Target, the intracellular iron chaperone frataxin from Bacillus subtilis: MDVFSEYLAGIADPFHRERTEEVLTWIKNKYPNLHTEIKWNQPMFTDHGTFIIGFSVSKKHLAVAPEKVTIAHVEDDIVKAGYDYTEQLIRIPWNGPVDYTLLEKMIEFNILDKADCSTFWRK

Starting nanobody binder, numbered sequentially along its chain: QVQLVESGGGMVQPGGSLRLSCAASGFSIDDFSMSWVRRAPGKGPEWVSTINRSDGSTSYADSVKGRFTISRDNAKNTLYLQMNSLKPEDTALYYCTASPFYGDDDDFDVFAYWGQGTQVTVSS

A model of the two together, with the target as the first chain:
Amino acid sequence: MDVFSEYLAGIADPFHRERTEEVLTWIKNKYPNLHTEIKWNQPMFTDHGTFIIGFSVSKKHLAVAPEKVTIAHVEDDIVKAGYDYTEQLIRIPWNGPVDYTLLEKMIEFNILDKADCSTFWRK
Amino acid sequence: QVQLVESGGGMVQPGGSLRLSCAASGFSIDDFSMSWVRRAPGKGPEWVSTINRSDGSTSYADSVKGRFTISRDNAKNTLYLQMNSLKPEDTALYYCTASPFYGDDDDFDVFAYWGQGTQVTVSS
Repeated sequence: MDVFSEYLAGIADPFHRERTEEVLTWIKNKYPNLHTEIKWNQPMFTDHGTFIIGFSVSKKHLAVAPEKVTIAHVEDDIVKAGYDYTEQLIRIPWNGPVDYTLLEKMIEFNILDKADCSTFWRK
Repeated sequence: QVQLVESGGGMVQPGGSLRLSCAASGFSIDDFSMSWVRRAPGKGPEWVSTINRSDGSTSYADSVKGRFTISRDNAKNTLYLQMNSLKPEDTALYYCTASPFYGDDDDFDVFAYWGQGTQVTVSS
């Protein structure tokens, strides 16, 4: 539980902090079997030692990193949500809603697709 | 602990070439998207180039396309920037950055570890 507390306290903008805490807490509650950790100063969720999803705070958005394969898999859902994205990041604007259905799809896809993955990143 | 050390800068005439190096320690560069970012005198940071962690694909700012080539050597844990056909406007302090996630023009400073930079001066 406390693994994210110091990271959250370091977010200066209280709206960004509240939004980030809401998202991280939602994932933790919905997927209690995922391991929570701070790695490379970033909050992330792993499963049996493999990366599932990670987050970072920027000035304009909450950046979501689910790996390239997953962005390709859910590309239509990202477009439908109205989010800007790159091959590796999804940008959730601070002034818009969080699409939790999209987060579910990405997390559940990674849990299943990486069930036999023995490395931190996909190879 | 993460450390990035740039080298290979110097003074060069217009039209000349330089090769920058960035030696990484504390992590394996193939676990990170690696970028070059430059800061000209009196200007904010400008993204130059990225090599993507996942597939090794490369991208470049329009101002350097066709002249600069980013590459990496995983065995030496070192990132490179080959700079050809240098122009006075390429004069800047060049930084190596590392992110576990991909960075581009809008996110190049998000998640990034930064080196101290190496100076490139292109003088007529």

All structures and binding outcomes here are computed, not measured.

## Mutant 1: V110L

Is V110L predicted to bind better or worse than the starting design, our first baseline?

Prediction: Worse; binding drops. In the binder's CDR3 loop, V110 rests against target S56 and S58. With leucine, no reliable bound arrangement emerges, perhaps because the longer side chain fits poorly beside these small residues. Valine stays.

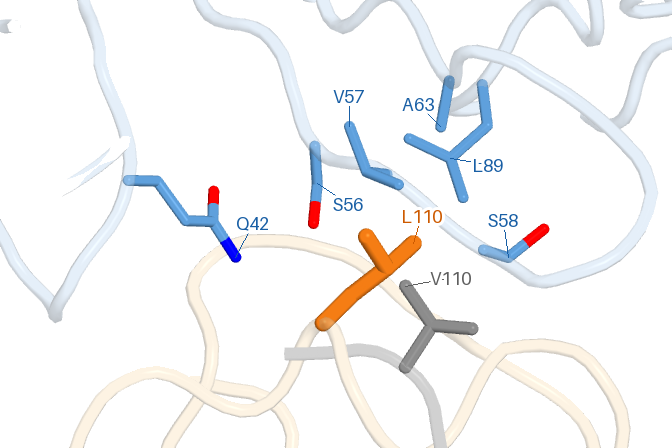
V110L near target S56 and S58, with the old side chain gray, the new one orange and target residues blue. The close-ups each come from a single predicted structure, whose polar contacts are dashed; the text follows the consensus of the predictions, so the two can differ.

## Mutant 2: N52T

Would N52T be expected to outcompete the baseline for the target?

Prediction: Yes, plausibly it would. Binder N52, in CDR2, hydrogen-bonds to target Q88, which threonine only grazes. Binder D55 also ends its close approach to the like-charged target E87. That relief may outweigh the losses, which include binder D106's salt bridge to target R91. N52T joins the baseline.

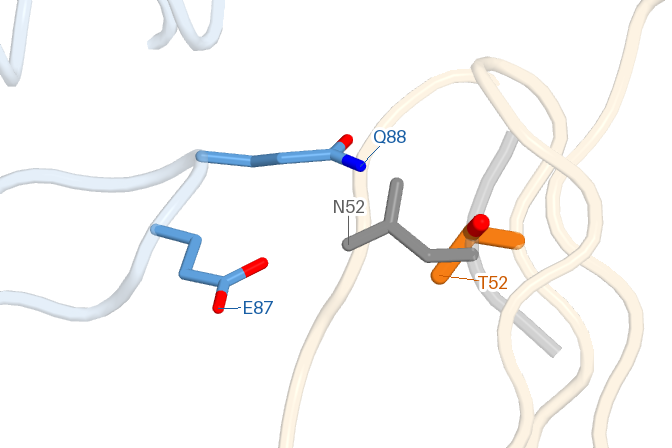
N52T beside target E87 and Q88.

## Mutant 3: F32E

With F32E, is modelled binding tightened or loosened?

Prediction: Loosened, by the look of it. Binder F32, in CDR1, lies against target W40. Glutamate keeps that contact and adds a hydrogen bond, but the binder shifts: its R53 leaves target W121, and its F101 leaves target Q42 and F51. Despite new contacts elsewhere, a charge seems ill suited beside this aromatic ring. The mutation is dropped.

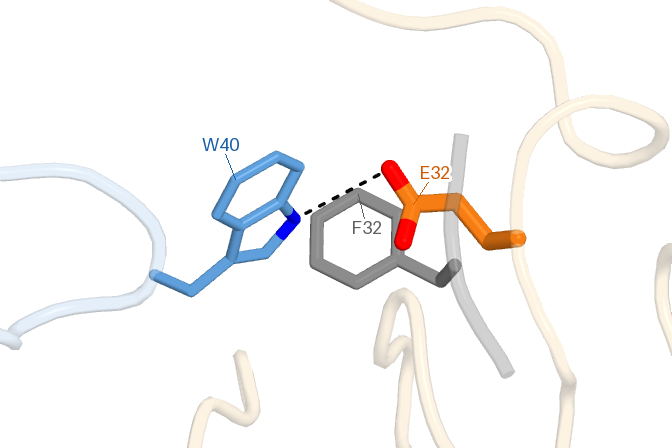
F32E beside target W40.

## Mutant 4: D109P

Suppose you are considering ordering D109P. Should you expect better or worse binding than the baseline?

Prediction: Far worse. Binder D109, in CDR3, touches target S58 and hydrogen-bonds to the backbone of target K59. The proline mutant cannot be placed with confidence. Proline cannot supply that side-chain bond, and its rigid ring may distort the loop. The baseline stands.

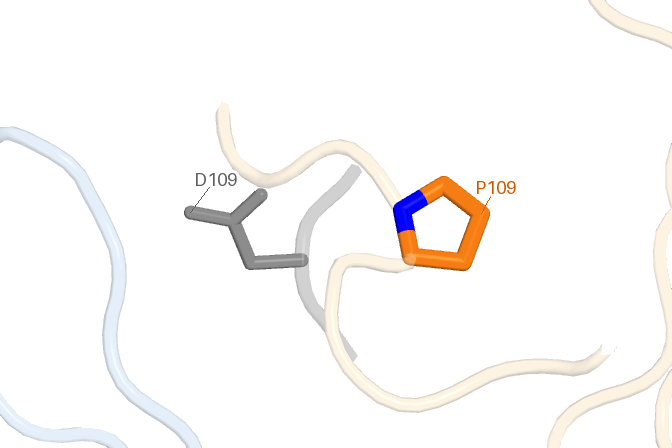
D109P, with the old binder laid onto the new pose and no target residue close enough to draw.

## Mutant 5: D104W

Would D104W be likely to beat the baseline in a modelled competition?

Prediction: No, it would plausibly lose by a wide margin. Binder D104, in CDR3, forms a salt bridge with target R91, and tryptophan leaves the complex without a dependable structure. Lost charge, added bulk or both could be responsible. Aspartate stays.

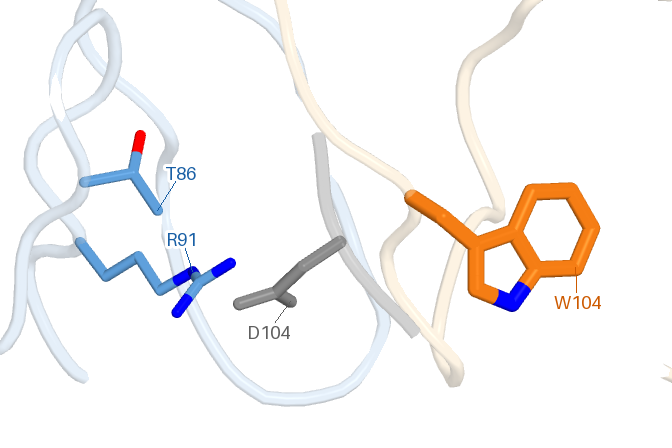
D104W near target T86 and R91.

## Mutant 6: F32L

Does F32L tighten or loosen predicted binding?

Prediction: It appears to tighten it. Leucine sits against target W40, as phenylalanine does. Neighboring binder D31 now reaches W40 and makes a backbone hydrogen bond to target W121, while binder P100 gains target Q42. A smaller side chain that remains nonpolar may let CDR1 settle closer. F32L is carried forward with N52T.

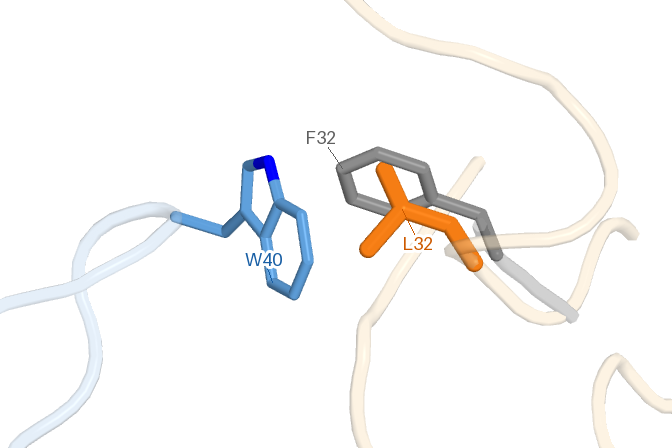
F32L beside target W40.

## Mutant 7: R53S

Is R53S expected to bind better or worse than the baseline?

Prediction: Worse; binding falls. Binder R53, in CDR2, lies along target W121, whereas serine finds no lasting partner. Several CDR3 contacts appear, including binder D104 with target T86, so the contacts alone do not settle the cause. Arginine stays.

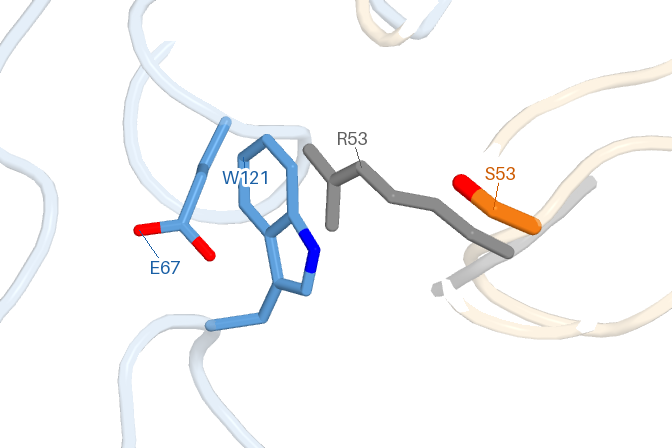
R53S near target E67 and W121.

## Mutant 8: D109I

Would D109I be predicted to win the target from the baseline?

Prediction: No, plausibly it would lose. In this baseline, binder D109 only brushes target V57 and K59. Isoleucine holds no consistent contact, and a salt bridge between binder D105 and target R91 disappears. A side chain that branches next to the backbone may suit this loop poorly. The mutation is set aside.

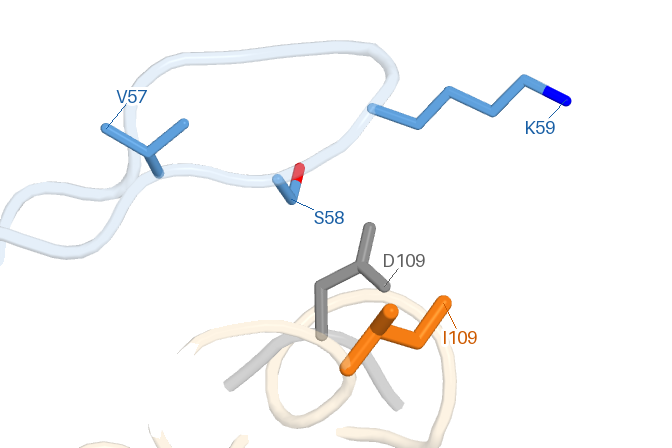
D109I near target V57, S58 and K59.

## Mutant 9: F101I

With F101I, is the computed hold on the target tighter or looser?

Prediction: Seemingly neither. Binder F101, in CDR3, covers target Q42, M44, F51, G54, F55 and A65 on the beta sheet. Isoleucine keeps F55 and A65 and picks up target S56 and L89, while binder R53 gains a salt bridge to target E67. Another hydrophobic shape apparently serves, with adjustments around it. The baseline keeps phenylalanine.

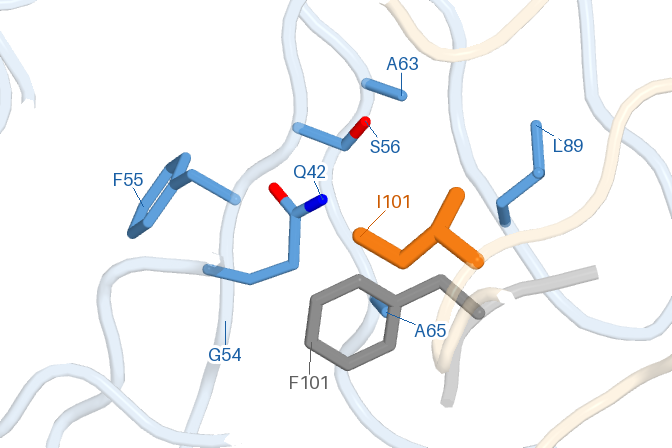
F101I among target F55, S56, A65 and L89.

## Mutant 10: D55E

If you order D55E, should you expect better or worse binding?

Prediction: Neither; it is about the same. Binder D55, in CDR2, forms a salt bridge with target K68, while the longer glutamate merely skims target K68 and Q88. Either the bridge contributes little, or gains such as binder F101 meeting target L89 compensate. The baseline is unchanged.

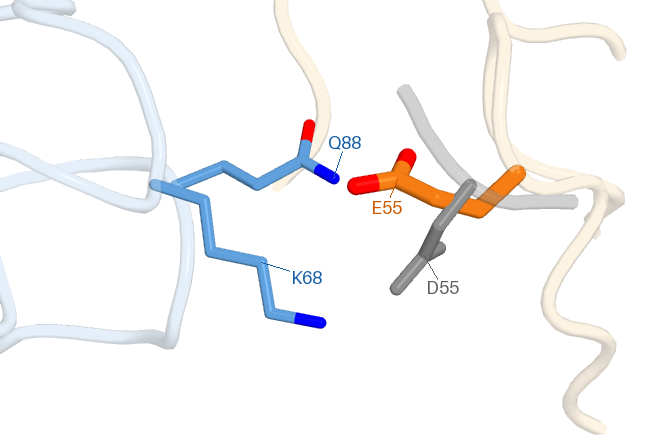
D55E near target K68 and Q88.

## Mutant 11: S54Y

Is S54Y predicted to outcompete the baseline?

Prediction: Plausibly not; they look evenly matched. Binder S54, in CDR2, makes glancing contact with target K68 and Q88. Tyrosine reaches target K123 instead. That lysine ends the chain and may be too mobile to offer much support. Serine stays.

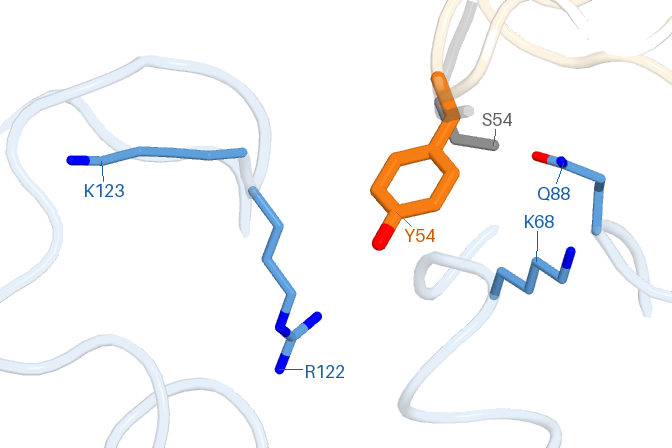
S54Y with target K68, Q88, R122 and K123.

## Mutant 12: R53V

Is modelled binding tightened or loosened by R53V?

Prediction: Loosened, it seems. Valine preserves the contact that binder R53 makes with target W121, so touching that ring is apparently not enough. Binder D105 also loses its salt bridge to target R91, but the contacts offer no cause shared with R53S. The mutation is dropped.

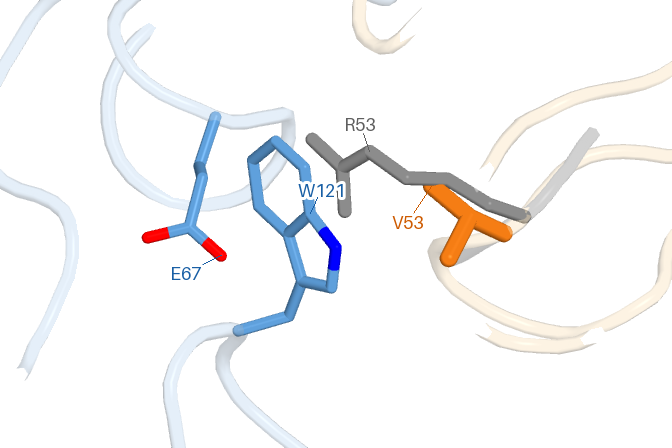
R53V near target E67 and W121.

## Mutant 13: F27N

Should F27N be expected to bind better or worse than the baseline?

Prediction: About the same. Binder F27, in CDR1, scarcely reaches target W40, while asparagine rests on it and forms a hydrogen bond. Meanwhile binder P100 loses target Q42, and binder Y113 no longer leans on target N41. The gains and losses may cancel. Phenylalanine stays.

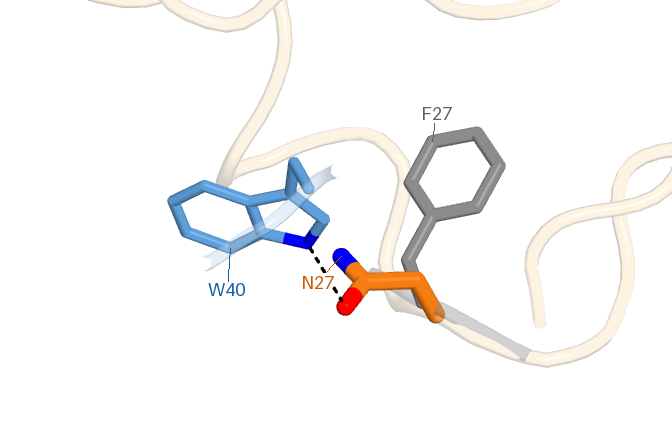
F27N beside target W40.

## Mutant 14: D105E

Would D105E be expected to displace the baseline from the target?

Prediction: Probably not; neither has the edge. Binder D105, in CDR3, pairs with target R91, but glutamate finds no stable partner despite its identical charge. The bridge may be dispensable, or offset by binder D106's new backbone hydrogen bond to target H61. The baseline stands.

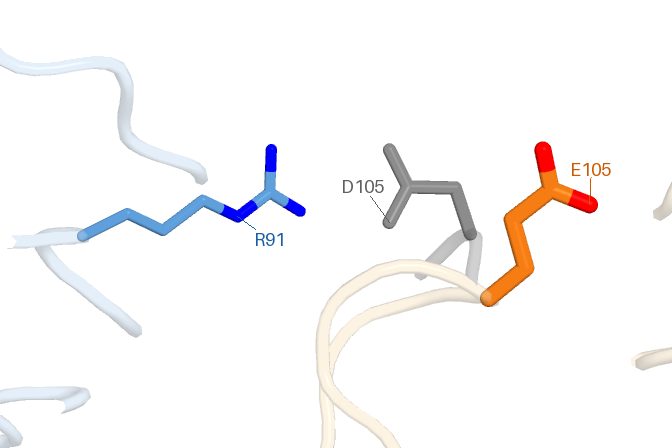
D105E near target R91.

## Mutant 15: R53N

With R53N, does predicted binding tighten or loosen?

Prediction: Apparently neither. Asparagine trades binder R53's contact with target W121 for light touches on that ring and target Q88. Binder Y102 adds a backbone hydrogen bond to Q88, which may compensate. Since valine keeps the ring contact and fares worse, W121 contact alone cannot explain this position. Arginine is retained.

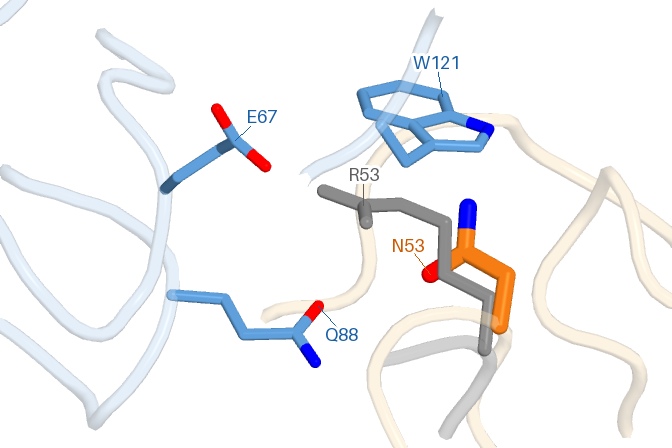
R53N with target E67, Q88 and W121.

## Mutant 16: A112H

You are weighing an order for A112H. Is its predicted binding better or worse?

Prediction: Neither; it is much the same. Binder A112, in CDR3, lies at the fringe of target W40, N41 and Q42, and histidine grazes only Q42. Elsewhere, binder R53 pairs with target E67, while binder D105 nears the like-charged target D84. These effects may balance. Alanine stays.

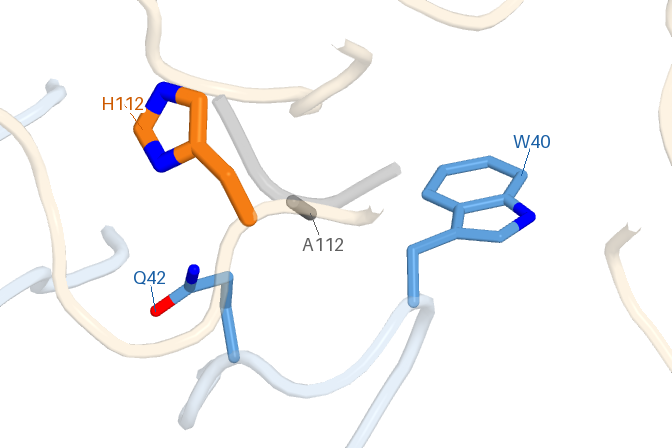
A112H near target W40 and Q42.

## Mutant 17: D109Y

Would D109Y be predicted to outcompete the baseline?

Prediction: Yes, plausibly so. Where binder D109 hardly meets target V57 and K59, tyrosine lies across target S58, H61, A63 and L89. Binder D107 also settles against target K60 and H61. The ring seems to cover a partly nonpolar patch that aspartate and isoleucine miss. D109Y joins the baseline.

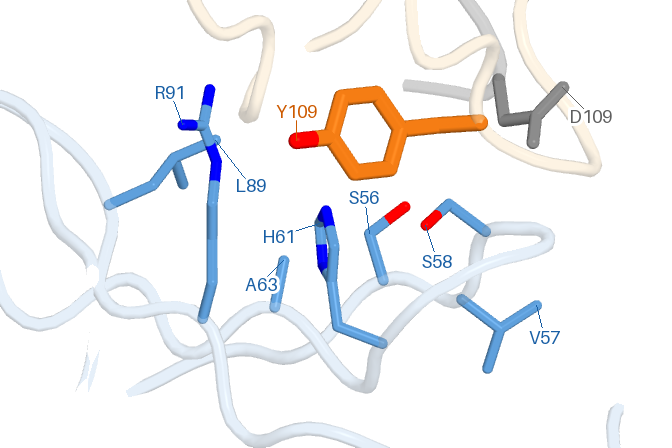
D109Y among target S58, H61, A63 and L89.

## Mutant 18: Y109L

With Y109L, is computed binding tightened or loosened?

Prediction: Neither, by the look of it. Leucine exchanges binder Y109's contacts with target S58, H61, A63 and L89 for target S56, and binder F111 gains a backbone hydrogen bond to target Q42. The ring therefore seems optional. Unlike isoleucine, both leucine and tyrosine branch farther from the backbone, which may help them reach the sheet. Tyrosine stays.

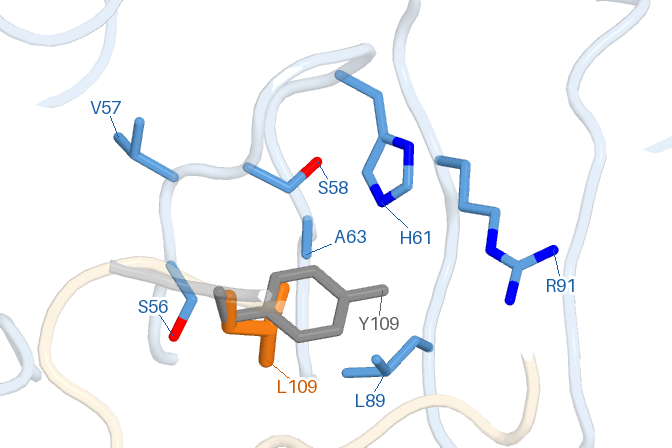
Y109L among target S56, S58, H61, A63 and L89.

## The resulting design

The best design overall: QVQLVESGGGMVQPGGSLRLSCAASGFSIDDLSMSWVRRAPGKGPEWVSTITRSDGSTSYADSVKGRFTISRDNAKNTLYLQMNSLKPEDTALYYCTASPFYGDDDDFYVFAYWGQGTQVTVSS

It carries F32L, N52T and D109Y and is predicted to bind far better than the starting design, with moderate confidence in the modelled interface.

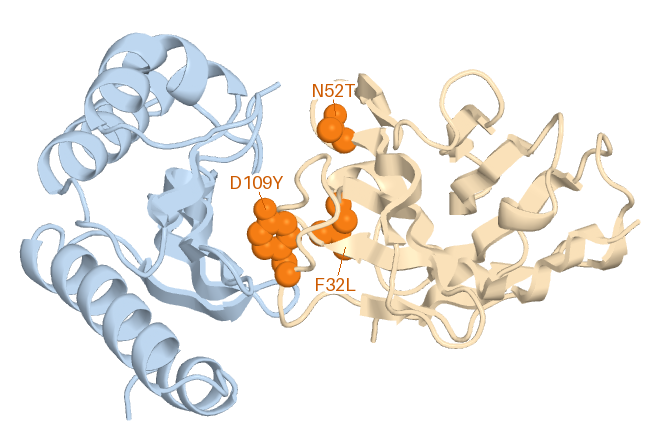
The whole final complex, with the target pale blue, the binder pale orange and side chains that differ from the start as orange spheres.

## What this target wants from a binder

The predictions favor hydrophobic coverage of the target's sheet by CDR3. Binder F101 spans the patch around target M44, F51 and A65, and isoleucine does about as well. At binder position 109, tyrosine or leucine is preferred over aspartate, isoleucine and especially proline.

Target W40 is another hub, met by binder D31, L32, P100 and Y113. Among the residues tried at binder position 32, nonpolar leucine does best and charged glutamate worst. In CDR2, the predictions favor threonine at 52, beside target Q88, and arginine or asparagine at 53, near target W121.

Binder D55 and D105 pair with target K68 and R91, respectively, though either accepts glutamate and loses its bridge without an evident predicted cost. An added hydrogen bond is likewise no guarantee of improvement. The predictions argue against serine or valine at binder position 53, leucine at 110 and, strongly, tryptophan in place of the aspartate at 104.